Substitutions in a minibinder against a Cytophagia NUDIX hydrolase

The target was a NUDIX hydrolase from Cytophagia.

Target sequence: MQSEEILQKFGNKLRVRVCGICIQDDKVLLVNLRHVTRTGDLWCPPGGGMQVGETAPETLIREFEEETGLKIEVGEFMFVNEFTGNSLHAVELFFRVTILGGVLRKGYDPELAQQVLEDVAFLSFEEIHRFQQEELHNLFRYCSSLDELLAIRGYYQLKI

Starting binder sequence: SEEDEDASPEQLRAAVFELAEELAKEAVRRRRAESGSGSDEEEEEEAEEILDPLLQYLYLIVFQ

A model of the two together, with the target as the first chain:
Amino acid sequence: MQSEEILQKFGNKLRVRVCGICIQDDKVLLVNLRHVTRTGDLWCPPGGGMQVGETAPETLIREFEEETGLKIEVGEFMFVNEFTGNSLHAVELFFRVTILGGVLRKGYDPELAQQVLEDVAFLSFEEIHRFQQEELHNLFRYCSSLDELLAIRGYYQLKI
Amino acid sequence: SEEDEDASPEQLRAAVFELAEELAKEAVRRRRAESGSGSDEEEEEEAEEILDPLLQYLYLIVFQ
């Protein structure tokens, strides 16, 4: 697929993504997406795009099982992060989630031709601080500690 | 043909990276045109600074 086809297929469309903030033993659950930055990988919360007819909690439950193997309960809504610019537009909804069951594992699907998920891990903020900002989801622009992460509320935007 | 539509993950990542680079450079040129001027070196440095946030969201949109 060439750059023109990517822009035609995904550009100038509003996308809603849903992300889950999952905490265990003072660590944040993150997934590692391979080769998505100039410097390497991207660590971000589990989540993904909402589908027509699927609610935000349903999206999170599906994405968490696919990416991490965990069964979750979706808790309180936290915040919105909106990205707009350069023919791209995404709205990201962040929810607290808690683990109901399952065994943490790297997600896979033998039929998934575009598998980019490299790893899943619970990371402390001490570990998170060792990464470059480019290797972390942009939400980490809004917090530098677990307490600050859990206190994020409201509406944020990143324009470029 | 339909085979071109089923690019490998590596091909798709490369195309996403190229698109993000083009979009970042265009965004900087647009901002500088509105403000009146800037050097080519400053434009390229500014584009490098916004590339990673742009690439992150383009990637998330395409692959998620």

All structures were computed, and each outcome describes binding as predicted rather than as measured.

The first round paired E5Y, in the binder's N-terminal loop, with L60V in its second helix. Glu5 had grazed the target's Met1, and Leu60 had rested against target Arg17. The ranking did not move, and neither was kept. Tyr5 reached the target's Met1 and Leu112, while the shorter valine still met Arg17.

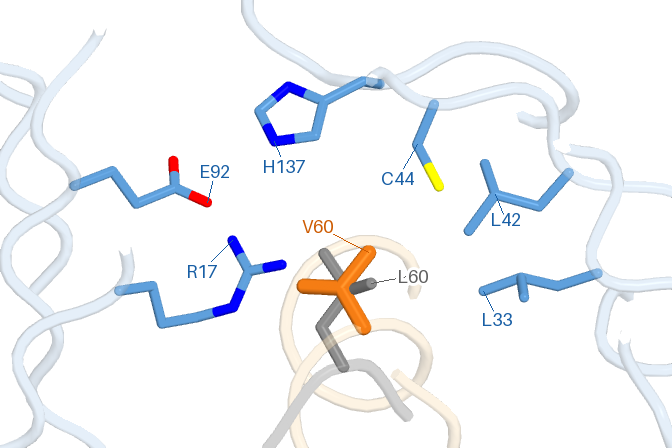
L60V near target Arg17, Leu42 and Cys44, with the old side chain gray, the new one orange and target residues blue. Throughout, dashed lines are the polar contacts of just the one model drawn; some don't hold up in repeat predictions, and the text doesn't count them.

Round two made E48L and L54F in the second helix, where Glu48 had brushed target Arg38 and Leu54 had leaned on target Ile160. The variant ranked level with the starting design and was dropped. Leu48 found no lasting partner, while Phe54 spread across the target's Phe83, Gly85 and Ile160 without evident benefit.

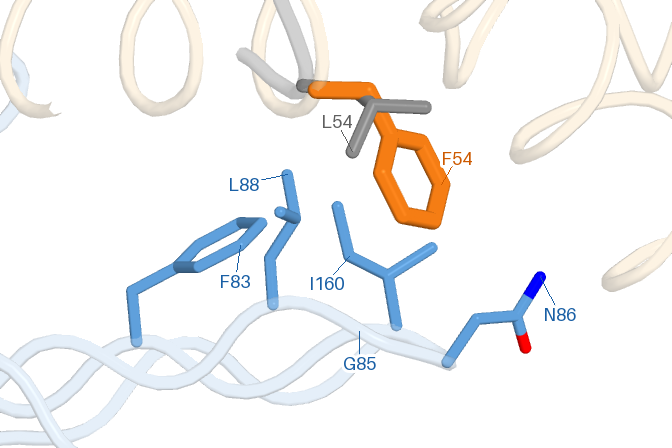
L54F with target Phe83, Gly85 and Ile160.

Next came A7L in the N-terminal loop and I50Y in the second helix, replacing residues that only skimmed the target's Met1 and Ile160, respectively. The rank held steady, so the starting design remained. Tyr50 settled against Ile160, but Leu7 made no stable contact.

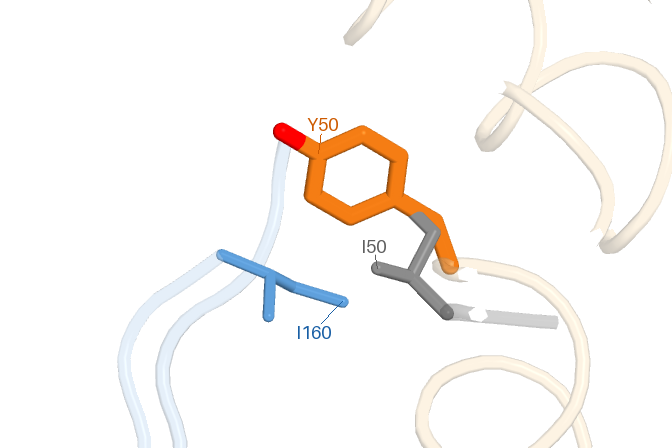
I50Y beside target Ile160.

F17Q, in round four, replaced a first-helix ring that lay against target Arg38. It ranked neither higher nor lower and was not adopted. Glutamine hardly reached the arginine, suggesting that this contact contributed little.

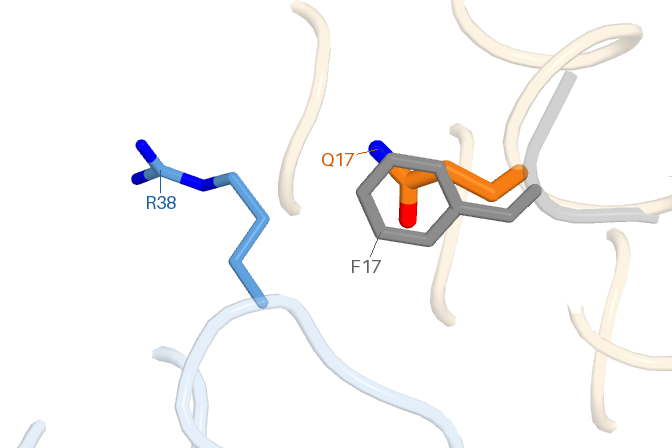
F17Q beside target Arg38.

Round five tested Q56I in the second helix. Gln56 had touched the target's Leu42 and His137 and hydrogen-bonded to Asn138 and the backbone at Leu136 and Asn138. The result was a tie, and glutamine stayed. Isoleucine lay against the target's Leu42, Glu134 and Asn138, so nonpolar contact may have offset the lost bonds.

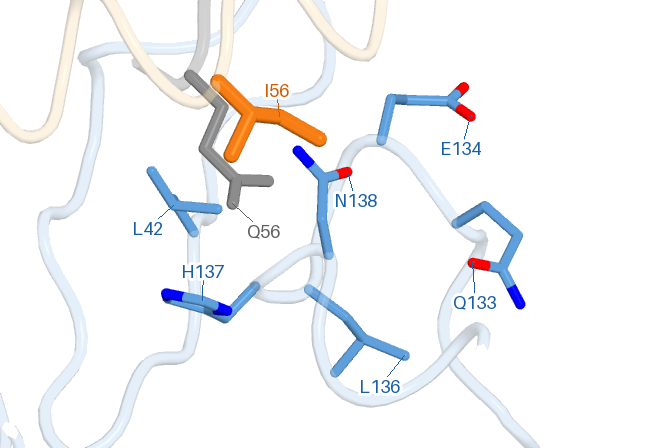
Q56I among target Leu42, Glu134, Leu136, His137 and Asn138.

In round six, Y59M replaced a second-helix tyrosine that touched the target's Leu33, Val36 and Val116. This was a better predicted binder and became the working design. Methionine retained only Val36, but binder Leu60 gained target Leu42, and binder Gln64 bonded to the backbone of target Pro45. A slimmer, flexible side chain may have let the end of the helix seat more comfortably.

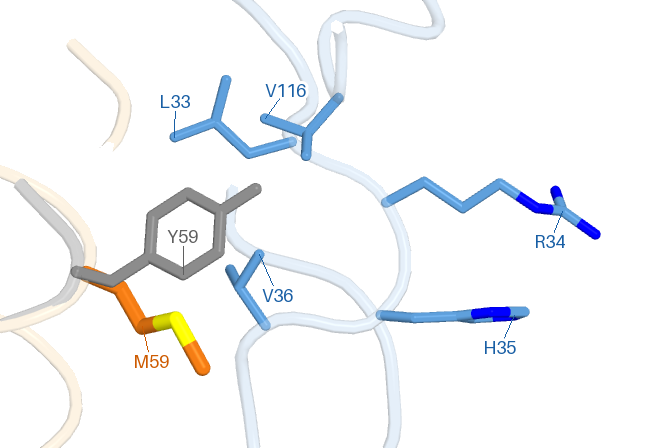
Y59M near target Leu33, Val36 and Val116.

Y57I followed, also in the second helix. Tyr57 had hydrogen-bonded to the target's Asn81 and Glu92 and touched Phe83 and Asn138. The variant ranked alongside the working design and was set aside. Isoleucine met the target's Phe83 and Ala90 without those bonds, which perhaps did little more than repay the cost of shedding water.

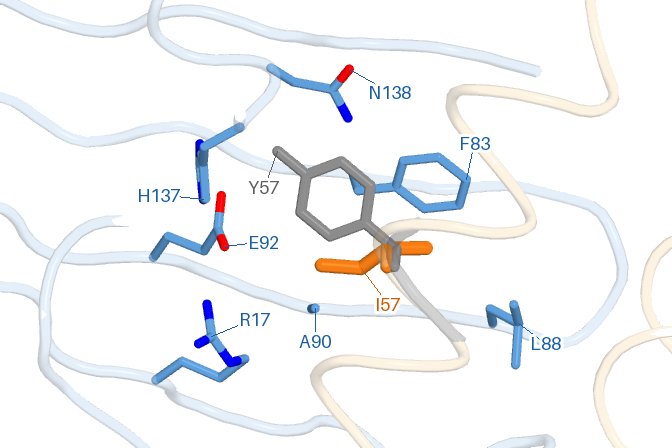
Y57I near target Phe83, Ala90, Glu92 and Asn138.

Round eight combined R13L in the first helix with F63H in the second. Arg13 had lain along the target's His35 and Val36, and Phe63 against its Val116. The pair ranked far worse and was discarded. The complex could not be modelled reliably, leaving no new contacts to interpret. Removing a charge or making a hydrophobic contact more polar could each have mattered.

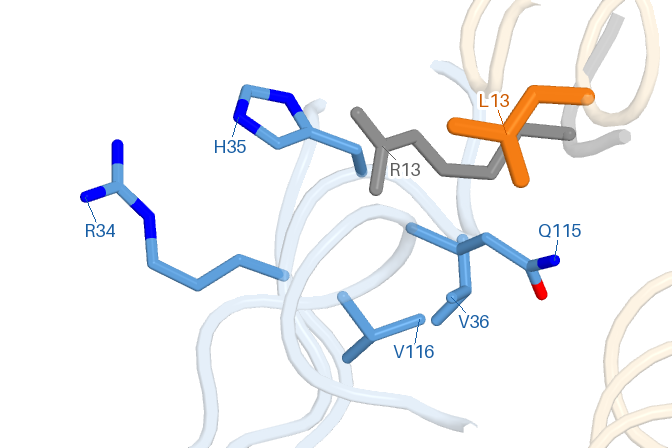
R13L near target Arg34, His35 and Val36.

Round nine tried Y57Q on the tyrosine bonded to the target's Asn81 and Glu92. No real change in rank followed, and tyrosine was retained. Like isoleucine, glutamine touched the target's Phe83 and Ala90, suggesting that neither the ring nor its hydroxyl was essential.

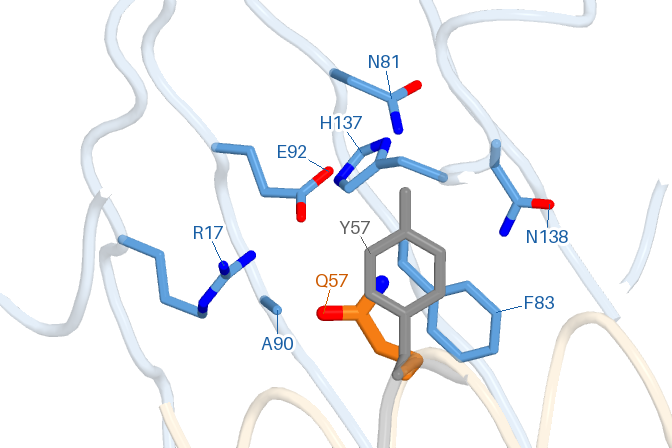
Y57Q near target Asn81, Phe83, Ala90 and Glu92.

F17I and R31Y, both in the first helix, made up round ten. In the working design, Phe17 had covered the target's Val36, Thr37 and Arg38, and Arg31 had hydrogen-bonded to the backbone of target Ile160. The variant ranked lower and was not kept. Neither new residue held a contact. The earlier tolerance of F17Q hints at Arg31 as the costlier loss, but Phe17 had touched less of the target then.

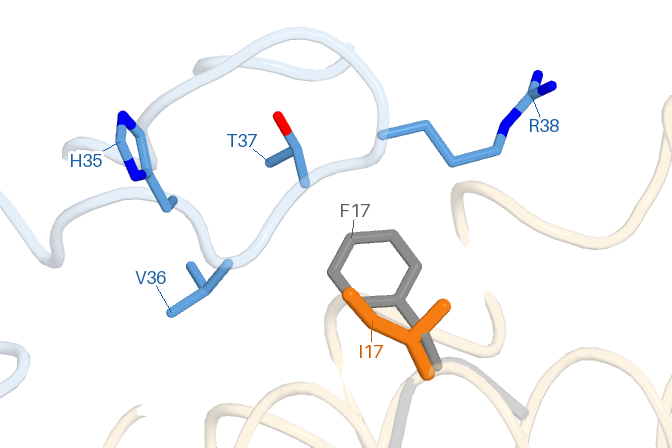
F17I near target Val36, Thr37 and Arg38.

Round eleven introduced P53L, at a second-helix proline touching target Ile160. It ranked higher and was carried forward with Y59M. Leucine kept the same partner, while binder Arg30 and Leu23 gained backbone hydrogen bonds involving the target's Ile160 and Asn86, respectively. Proline lacks the amide hydrogen that helices use for bonding, so leucine plausibly steadied the helix while preserving a nonpolar contact.

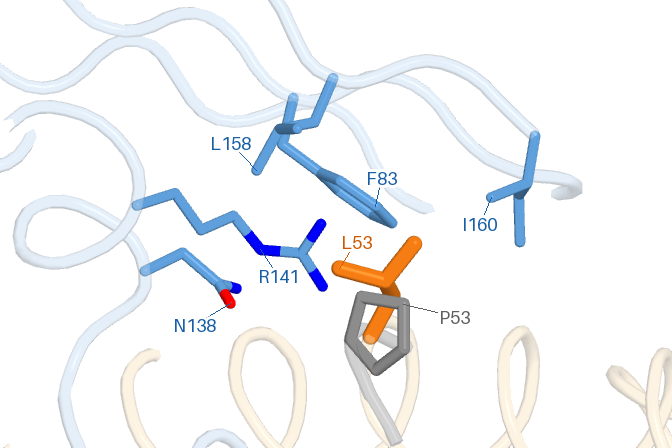
P53L near target Phe83, Leu158 and Ile160.

Round twelve joined E3F in the N-terminal loop to I61M in the second helix. Glu3 had lacked a regular partner, whereas Ile61 had touched the target's Phe10 and Arg15. The pair ranked better, and both entered the working design. Phe3 lay against Glu5, Ile6 and Lys9 of the target's first helix, Met61 kept isoleucine's partners, and binder Glu18 gained a hydrogen bond to target Ser3. The new aromatic contact is an appealing explanation, though neither substitution was tested alone.

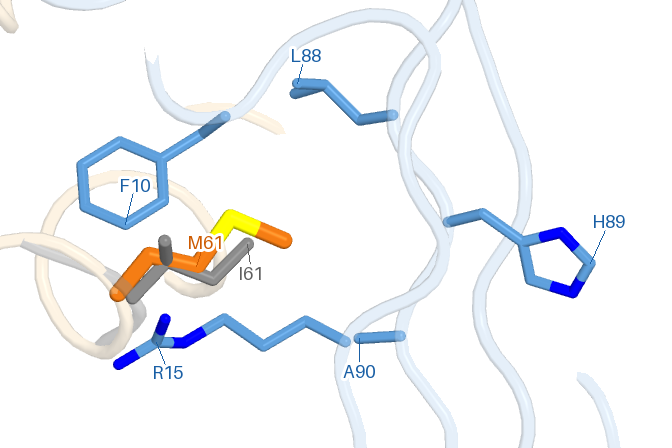
I61M near target Phe10 and Arg15.

A27T then altered a first-helix alanine that just reached target Asn86. The ranking was essentially unchanged, and alanine stayed. Threonine hydrogen-bonded to Asn86, but binder Arg31 lost its bond to the backbone of target Lys159, possibly cancelling any gain.

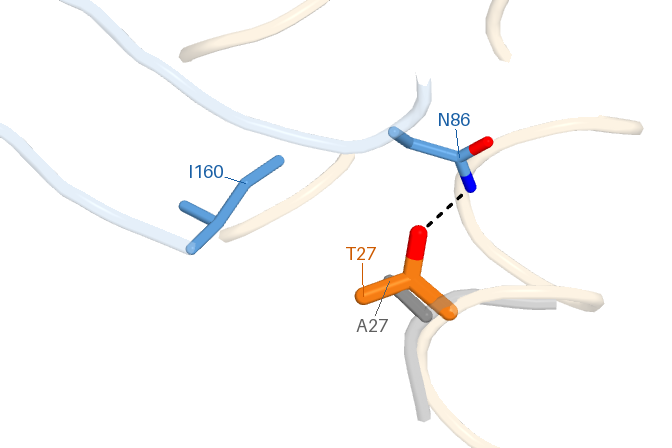
A27T with target Asn86 and Ile160.

Round fourteen combined E22R in the first helix with Q56I. Glu22 had made no consistent contact, and Gln56 still held its bonds to the target's Leu136 and Asn138. This poorer predicted binder was dropped. Arg22 formed a salt bridge with target Glu4, while Ile56 touched target Leu42 and Glu134 without glutamine's bonds. Binder Arg13 and Leu23 also lost hydrogen bonds. Since Q56I alone had been neutral in the starting design, the cause could have been E22R, the combination or the changed background.

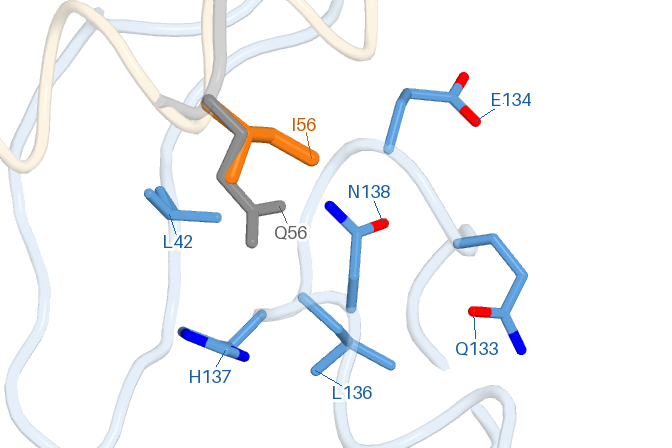
Q56I with target Leu42, Glu134, Leu136 and Asn138.

Round fifteen made A15G and A27E in the first helix. The backbone of Ala15 had bonded to target Ser3, and Ala27 had sat at the edge of target Asn86. The variant ranked on a par with the working design and was left behind. Gly15 only brushed the target's Gln2, Ser3 and Ile6. Glu27 reached target Ile160, perhaps compensating as binder Arg30 and Arg31 lost their bonds to the nearby target backbone.

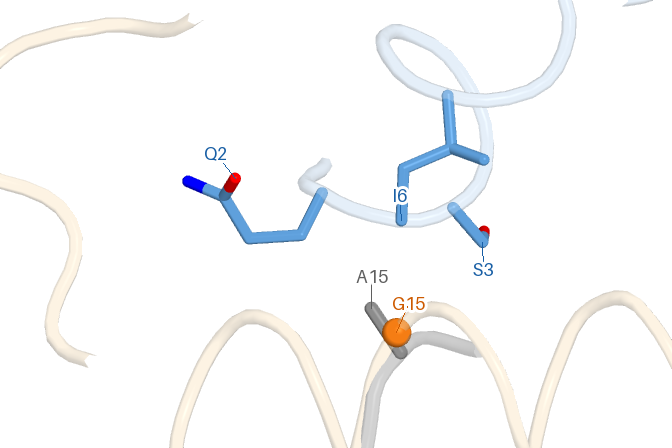
A15G near target Gln2, Ser3 and Ile6.

Round sixteen paired L12R in the first helix with Q64K at the binder's C-terminus. Leu12 had grazed target Ile6, while Gln64 had hydrogen-bonded to the target's Arg17, Glu67 and the backbone of Pro45 and Gly47. The two designs ranked alike, so neither substitution was taken up. Arg12 scarcely met target Leu112. Lys64 kept the Gly47 bond and formed a salt bridge with Glu67, but repulsion from nearby Arg17 may have offset that attraction.

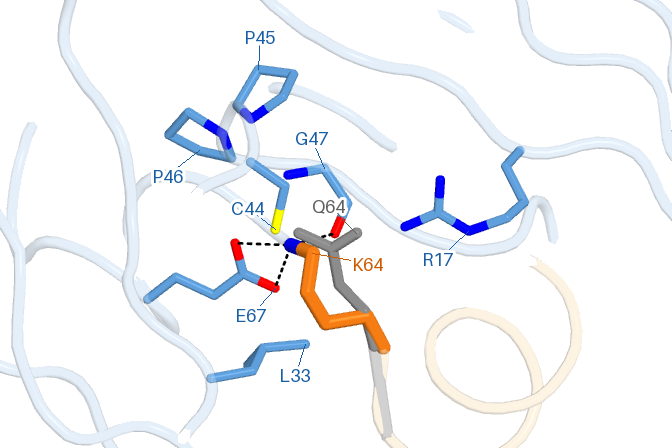
Q64K among target Arg17, Pro45, Gly47 and Glu67.

The best design overall came from round twelve and carried E3F, P53L, Y59M and I61M. It was a far better predicted binder than the starting design, with a confidently modelled interface.

Final binder sequence: SEFDEDASPEQLRAAVFELAEELAKEAVRRRRAESGSGSDEEEEEEAEEILDLLLQYLMLMVFQ

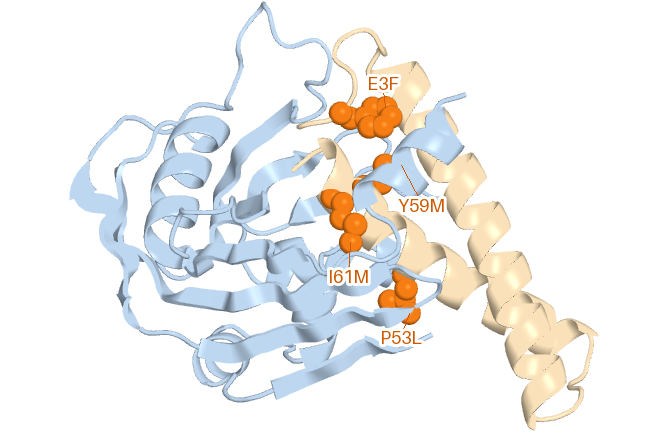
The final complex, with the target pale blue, the binder pale orange and side chains that differ from the start shown as orange spheres.

The predictions favored an interface carried largely by the binder's second helix. The clearest preferences were methionine over tyrosine at 59, against target Val36, and leucine over proline at 53, against target Ile160. Phe3 on the target's first helix and Met61 by target Phe10 and Arg15 were favored as a pair. Binder Leu58 and Val62, never varied, supplied nonpolar contacts to the target's Leu88 and Phe10. Polar binder residues at 56 and 64 suited the target's exposed backbone, though replacements could be tolerated, and position 57 accepted tyrosine, isoleucine or glutamine beside target Phe83.

The predictions argued most strongly against combining R13L with F63H, making arginine at 13 and phenylalanine at 63 the prudent choices by the target's His35 and Val116, respectively. They also disfavored F17I with R31Y, and E22R with Q56I. Variants with larger rings at 5, 50 or 54, or new polar bonds from 22 or 27, brought no predicted gain, so an added contact alone was a poor guide to a better design.